Mutating a minibinder against an NTF2-like protein from Aspergillaceae

Target sequence: MAFQLYIPKNLEFRDYIAIVQTARAFADGYDKKDALRLCAVIGPQIEVDYRLVSDTILSKTYNQEDFIAEFLSPELLGNRRLLTQHLLGQCYFKSVSPSEIVVQWQQIAGHGRWMESSHPLKKQVDKTSDGRTYMEQRYTKIDECWKIAGLKPSMLYESGEFEDVVGEQ

Starting binder sequence: DRRPTDAEVDRIIRDEAPMLLPEVVREIARLSRSRSQFYRVLRRIFAAIVFGGASRSRSARALIERLLRRS

Modelled complex:
């Protein structure tokens, strides 16, 4: 099958900027553990579909509050020993319509276990892991703003072990 | 505190709708020693998949047992 490059005919530059800024604010919401940023960029509901990553998981649609409470919980991103950077690369638009945009990002999900004895402005880590992923995001337009309504990543590979980064002791 | 009964697990799957497959939720319950351990492992497996990207070749049981040792 030959690859067919998608060039959206109806993507305004303003929409492109909104998507880029929103995706970065979402990543910062994760990495800064910032509920207000997540609240600003997620729609009233968000479909989370990790079935391309694991065959042991289901798709689930969260309301915004439940997503933020779960993903920033101490067992997940709220773990203060867990330092993350969800580094976004270039995006590829998969579809563009007046009410919905689907875009896939290259993404490195970096994780480090913070050594709490280190200086807070020069943090040191003793364990790391990285996920090499493609993060597909679905955006819907709500009150003239593009909001994230879906996450569908796939995994290329993991380096390190995430369980070691978040493990006890 | 004791592990959830089979009926309680069925209610959890139906009402709380965890993202994990029902058979995975049931296996966690079967291997857990208490209700609190059940929920801790449930959340840890979810985190390992969402942020760590568990390999397709890693069995659900092996991952559960590994996380039980760490919880």
């Amino acid at each position: 099958m030959a690859f067919q490059l998608y060039i959206p005919k109806n993507l305004e530059f303003r929409d492109y900027i909104a998507i880029v800024q929103t995706a970065r604010a979402f990543a910062d919401g994760y990495d800064k553990k910032d509920a207000l940023r997540l609240c600003a960029v997620i729609g009233p509901q968000i479909e989370v579909d990790y079935r391309l990553v694991s065959d042991t998981i289901l798709s689930k649609t969260y309301n915004q509050e439940d997503f933020i409470a779960e993903f920033l919980s101490p067992e997940l991103l709220g773990n203060r020993r867990l330092l993350t950077q969800h580094l976004l690369g270039q995006c590829y638009f998969k579809s563009v319509s007046p009410s919905e945009i689907v875009v896939q990002w290259q993404q490195i999900a970096g994780h480090g276990r913070w050594m709490e004895s280190s200086h807070p402005l020069k943090k040191q880590v003793d364990k790391t892991s990285d996920g090499r992923t493609y993060m597909e995001q679905r955006y819907t337009k709500i009150d003239e703003c593009w909001k994230i309504a879906g996450l569908k990543p796939s995994m290329l590979y993991e380096s390190g072990e995430f369980e070691d980064v978040v493990g006890e002791q | 505190d004791r592990r959830p009964t089979d009926a309680e697990v069925d209610r959890i799957i139906r009402d709380e709708a965890p993202m994990l497959l029902p058979e995975v939720v049931r296996e966690i319950a079967r291997l857990s020693r208490s209700r609190s351990q059940f929920y801790r492992v449930l959340r840890r497996i979810f985190a390992a998949i969402v942020f760590g990207g568990a390999s397709r070749s890693r069995s659900a049981r092996a991952l559960i047992e590994r996380l039980l040792r760490r919880s």

All structures and outcomes here came from computational prediction, and none was measured in a lab.

Mutant 1. When M19V and V24Y were introduced, predicted binding became much looser. Binder Met19 had rested against target Val48, Ile57, Lys60 and Tyr62, and binder Val24 against target Thr56. The mutant had no reliable bound structure, so lost reach at 19 and added bulk at 24 were only possible explanations.

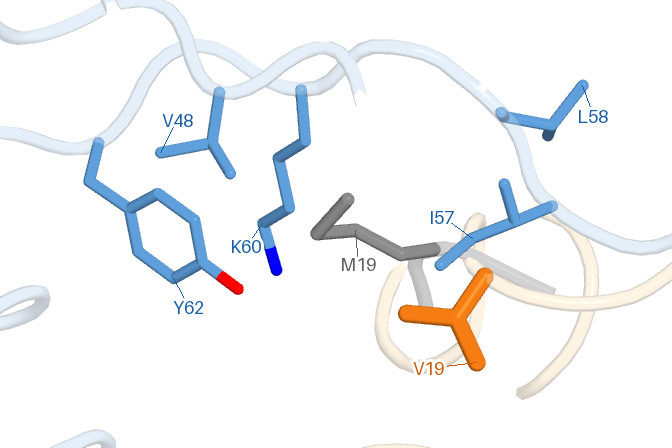
M19V near target Val48, Ile57, Lys60 and Tyr62, with the mutant overlaid on the parent's pose (old side chain gray, new orange, target residues blue). Dashes in these pictures mark polar contacts in a single prediction; some don't hold up in repeat predictions, and the text doesn't count them.

Mutant 2. Judged against the parent sequence, the effect of L21M and V24T on predicted binding was a reduction. Binder Met21 kept leucine's contacts with target Thr56 and Leu58, and binder Thr24 still met target Thr56. These unchanged contacts did not explain the decline.

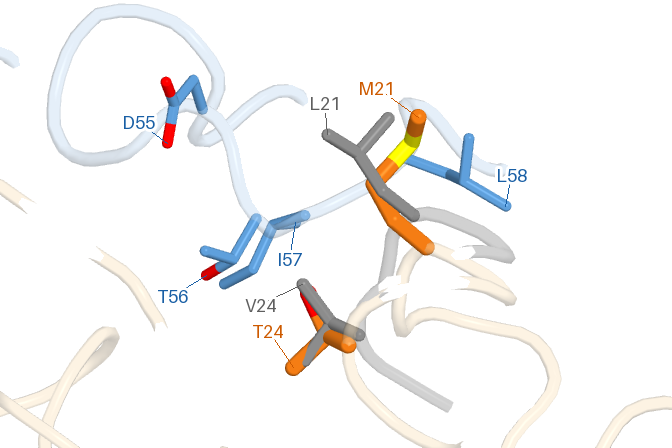
L21M and V24T beside target Asp55, Thr56, Ile57 and Leu58.

Mutant 3. The effect of F46Q and R70K on computed binding was strongly negative, and no dependable pose emerged. Binder Phe46 had covered target Ile57, Glu70, Phe71 and Leu76, while binder Arg70 had paired with target Asp164. Lysine preserved that charge, so losing the ring with nothing to replace it seemed the likelier cause.

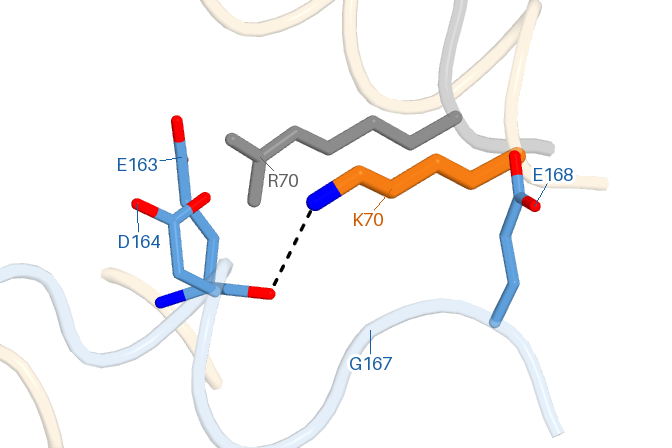
R70K near target Glu163 and Asp164.

Mutant 4. Modeling suggested that, with V24T and R58A, the binder lost affinity. Its Thr24 only grazed target Thr56, and its Ala58 gave up arginine's salt bridge to target Glu161. Both mutants carrying Thr24 had declined, hinting that a nonpolar residue suited this spot, though V24T was never tested alone.

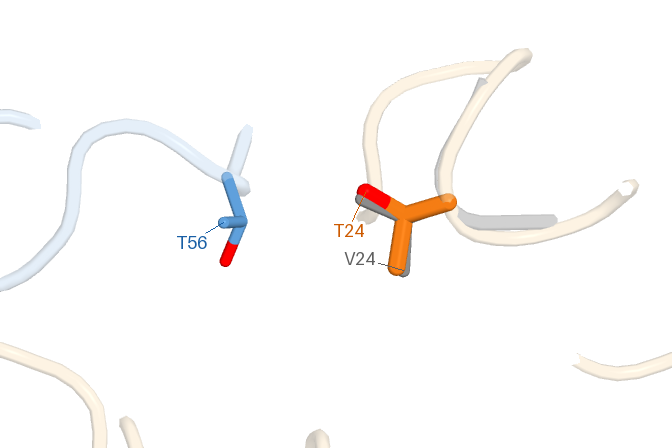
V24T beside target Thr56.

Mutant 5. In the presence of L21K and F51L, predicted binding appeared enhanced. Binder Lys21 kept the contacts with target Thr56 and Leu58 and added a hydrogen bond to the backbone of target Asp55, an acidic neighbor suited to lysine. Binder Leu51 no longer reached target Phe71 but still met Leu76, Leu77 and Phe162, and binder Arg43 gained bonds to target Glu70 and Ser73. Either mutation could have helped, and this mutant became the parent sequence.

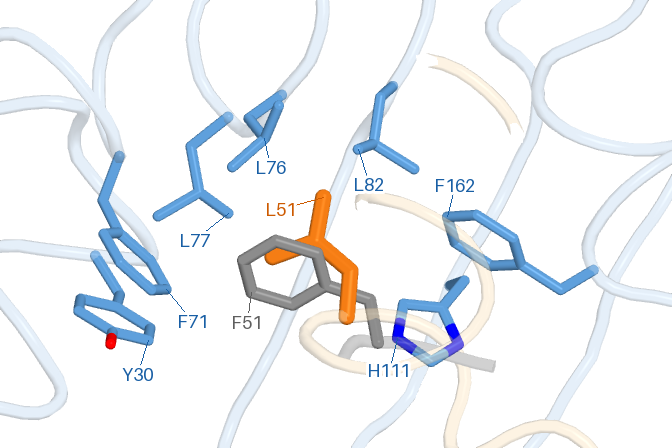
F51L among target Phe71, Leu76, Leu77, His111 and Phe162.

Mutant 6. With F46M and R66K, binding dropped, per the model. Binder Met46 touched only target Glu70, leaving the ring's hydrophobic partners behind, and binder Arg43 lost its new bonds. Binder Lys66 still formed salt bridges, with target Glu163 replacing Asp164 alongside Glu161, so the lost packing was the more plausible cost.

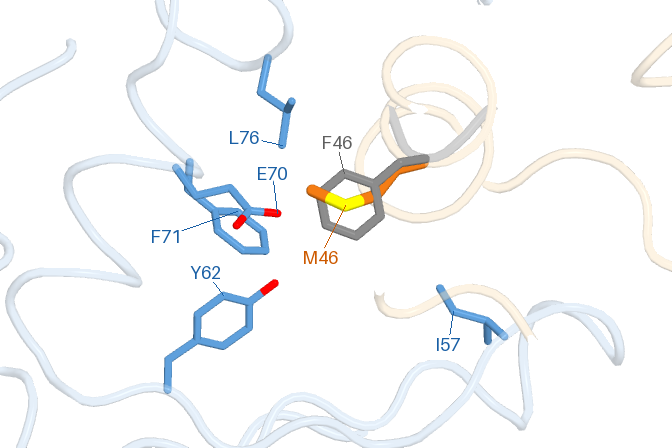
F46M near target Ile57, Glu70, Phe71 and Leu76.

Mutant 7. When M19I and R70N were introduced, predicted binding stayed about level, and the parent sequence was retained. Binder Ile19 lost target Val48 and Tyr62 but kept Ile57, Lys60 and the backbone hydrogen bond to Leu58, which suggested that methionine's reach was dispensable. Binder Arg70 had only brushed the target in this parent, leaving little for asparagine to lose.

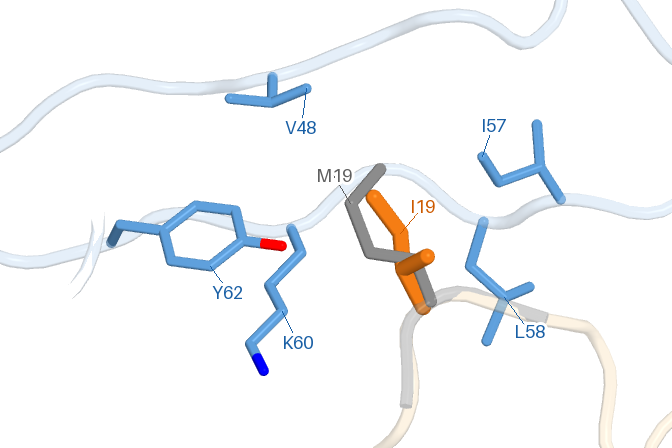
M19I near target Val48, Ile57, Leu58, Lys60 and Tyr62.

Mutant 8. Relative to the parent sequence, E16D and L51S brought a large reduction in predicted binding. Binder Glu16 had made only a marginal contact with target Lys60, which aspartate lost. Binder Ser51 kept target Phe162 but lost Leu76, Leu77 and the backbone hydrogen bond to His111. Serine was probably too small and polar for this hydrophobic pocket.

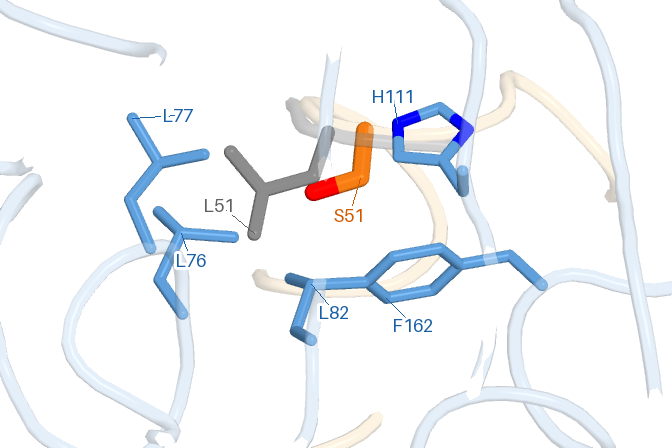
L51S among target Leu76, Leu77, His111 and Phe162.

Mutant 9. The effect of L51T and L63N on computed binding was negative. Binder Thr51 held on to target His111 and Phe162 but, like serine, fell short of Leu76 and Leu77. Binder Asn63 lost only a faint contact with target Glu163, so an underfilled pocket again seemed responsible.

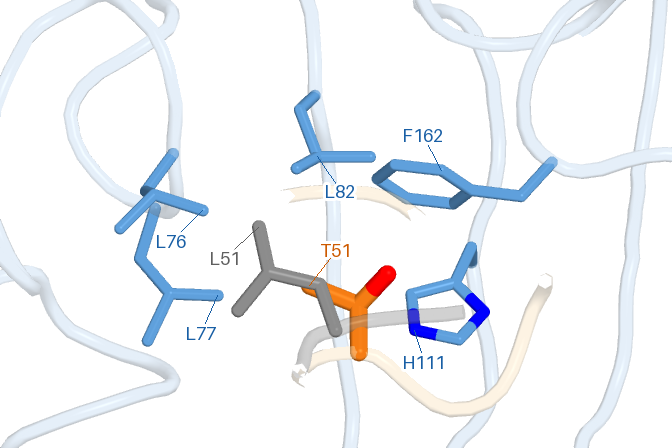
L51T among target Leu76, Leu77, His111 and Phe162.

Mutant 10. Modeling suggested that, with A47L and R56M, the binder lost much of its affinity. Its Leu47 extended from target Leu76 to Phe162 and Val166, while its Met56 traded arginine's contact with target Leu52 for a glancing one with Val53. The contacts offered no clear explanation for so large a loss.

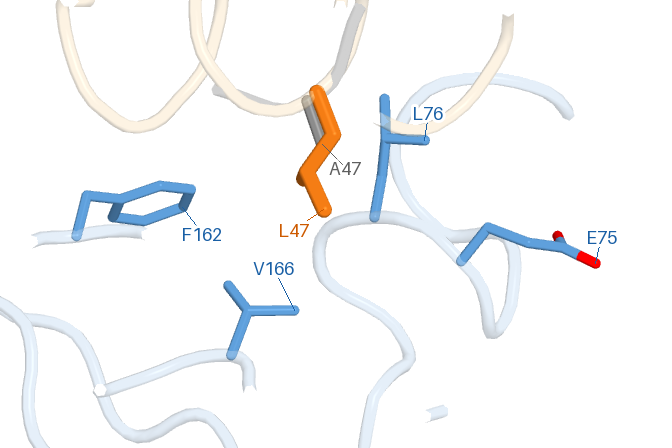
A47L near target Leu76, Phe162 and Val166.

Mutant 11. In the presence of F46K and V50Y, predicted binding appeared stronger. Binder Lys46 exchanged the ring's packing for a salt bridge to target Glu70. Binder Tyr50 kept valine's partners, target Tyr50 and Phe71, reached Val48 and Ile57 as well, and hydrogen-bonded to Tyr62, while binder Met19 withdrew from Val48 and Tyr62. The new ring may have taken over the hydrophobic role of binder Phe46, compensation that the Gln46 and Met46 mutants had lacked. The pair was carried forward as the parent sequence.

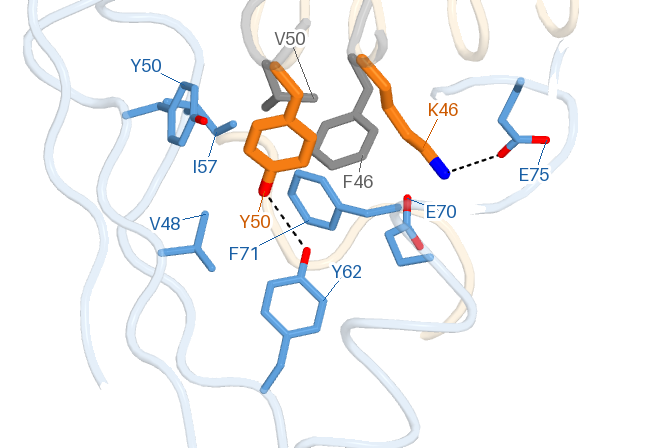
V50Y and F46K near target Val48, Tyr50, Ile57, Tyr62, Glu70 and Phe71.

Mutant 12. With I49T and L67H, binding fell sharply, per the model. Binder Ile49 had lain against target Tyr50, Ser54 and Ile57, but threonine kept only Ile57, and the binder's neighboring Tyr50 lost some packing too. Binder His67 added a hydrogen bond to target Glu163, which apparently could not offset the smaller, more polar residue at 49.

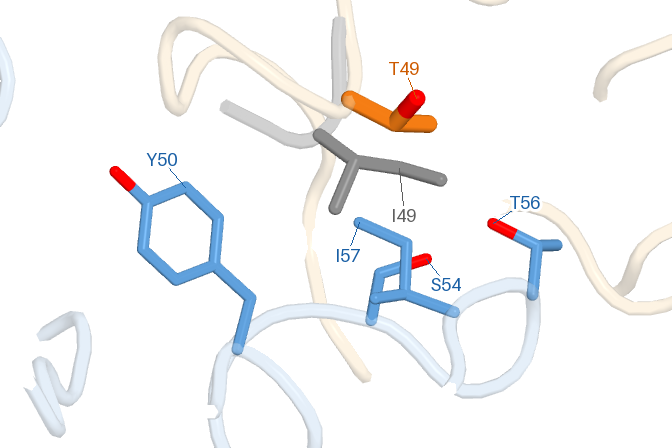
I49T beside target Tyr50, Ser54 and Ile57.

Mutant 13. When S59T and R70I were introduced, predicted binding became tighter. Binder position 59 made no lasting target contact before or after. Binder Ile70 stayed against target Glu163 but gave up the salt bridge to Asp164 that arginine had formed in this parent. The contacts did not account for the gain, but the mutant became the parent sequence.

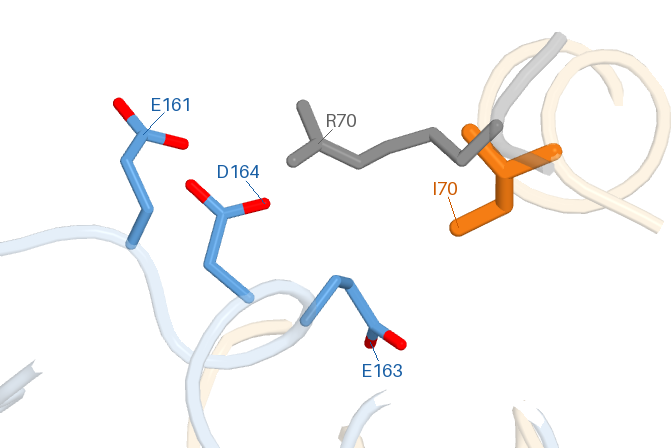
R70I near target Glu161, Glu163 and Asp164.

Mutant 14. Against the parent sequence, the effect of K21R and I49V on predicted binding was a steep reduction. Binder Arg21 kept the hydrogen bonds but lost lysine's packing and salt bridge with target Asp55. Binder Val49, like threonine, reached only target Ile57, suggesting that size mattered there as well as hydrophobicity. Either mutation could have contributed.

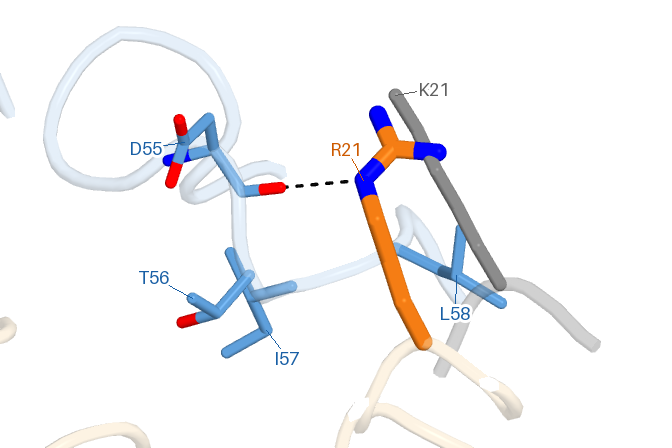
K21R beside target Asp55, Thr56 and Leu58.

Mutant 15. The effect of R43E and G52H on computed binding was strongly negative, with no trustworthy pose. Binder Arg43 had lain against target Glu75, where glutamate would be expected to be repelled. Binder Gly52 had skimmed target Glu158 and Phe162, and histidine may have crowded that loop.

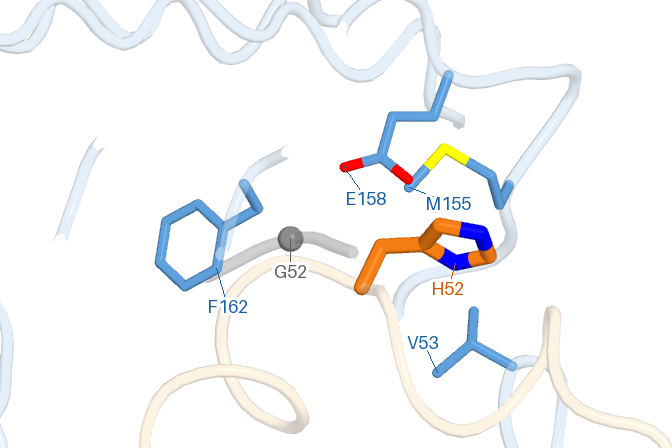
G52H near target Glu158 and Phe162.

Mutant 16. Modeling suggested that, with I49V and Y50I, the binder lost a great deal of affinity, and it could not be placed with confidence. Isoleucine at binder position 50 could supply neither the ring nor the hydroxyl that had bonded to target Tyr62. With position 49 also shortened and Phe46 already gone, the binder probably had too little hydrophobic surface here.

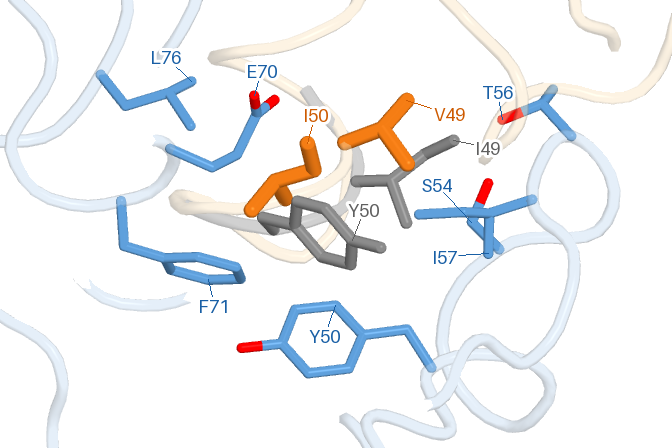
Y50I and I49V near target Tyr50, Ser54, Ile57 and Phe71.

Mutant 17. In the presence of I45N and L51F, predicted binding appeared greatly diminished. Binder Asn45 lost isoleucine's contact with target Thr56. Binder Phe51 regained target Phe71 but lacked the backbone hydrogen bond to His111. The starting binder had made that bond with phenylalanine, so the ring may have fitted less well beside the binder's Tyr50, or I45N may have caused the loss.

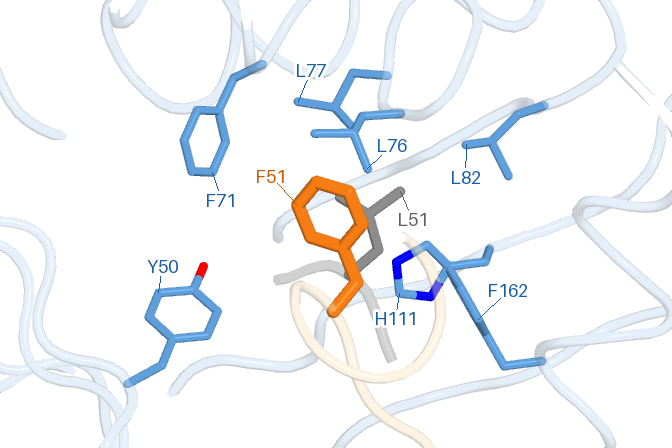
L51F among target Phe71, Leu76, Leu77, His111 and Phe162.

The best design was mutant 13, which carried L21K, F46K, V50Y, F51L, S59T and R70I. It was predicted to bind far better than the starting binder, and its interface was modeled with confidence.

Final binder sequence: DRRPTDAEVDRIIRDEAPMLKPEVVREIARLSRSRSQFYRVLRRIKAAIYLGGASRSRTARALIERLLRIS

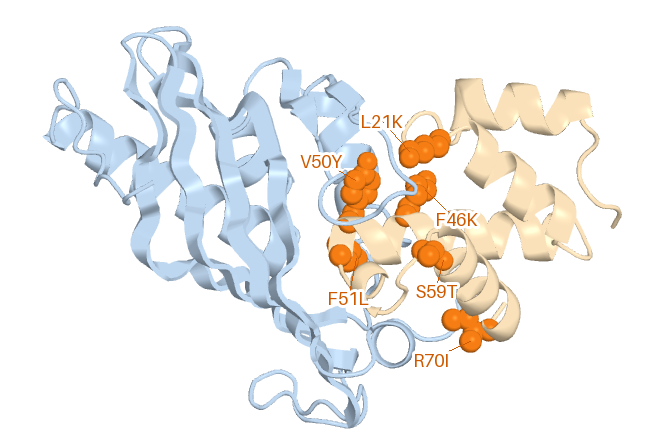
The final complex, with the target pale blue, the binder pale orange and the side chains that differ from the start as orange spheres.

The predictions favored a hydrophobic center on the binder's third helix, although paired mutations left each residue's share uncertain. It consisted of Ile49 against target Tyr50, Ser54 and Ile57; Tyr50 against target Val48, Tyr50, Ile57 and Phe71, with a hydrogen bond to Tyr62; and Leu51 against target Leu76, Leu77 and Phe162, with a backbone bond to His111.

Alongside it, binder Met19 and Lys21 made backbone hydrogen bonds to target Leu58 and Thr56, and nonpolar Val24 and Ile45 covered Thr56. Isoleucine was tolerated at 19. The acidic rim appeared to suit basic residues: binder Lys21 paired with target Asp55, Lys46 with Glu70, Arg44 with Glu163, and Arg56 and Arg66 with Glu161. Binder position 70 needed no charge.

The predictions argued against smaller or polar residues at binder positions 49 and 51, and against removing the ring at 46 without supplying one at 50. More tentatively, they disfavored polar residues at 24 and 45, an acid at 43, and added bulk at 47 or 52.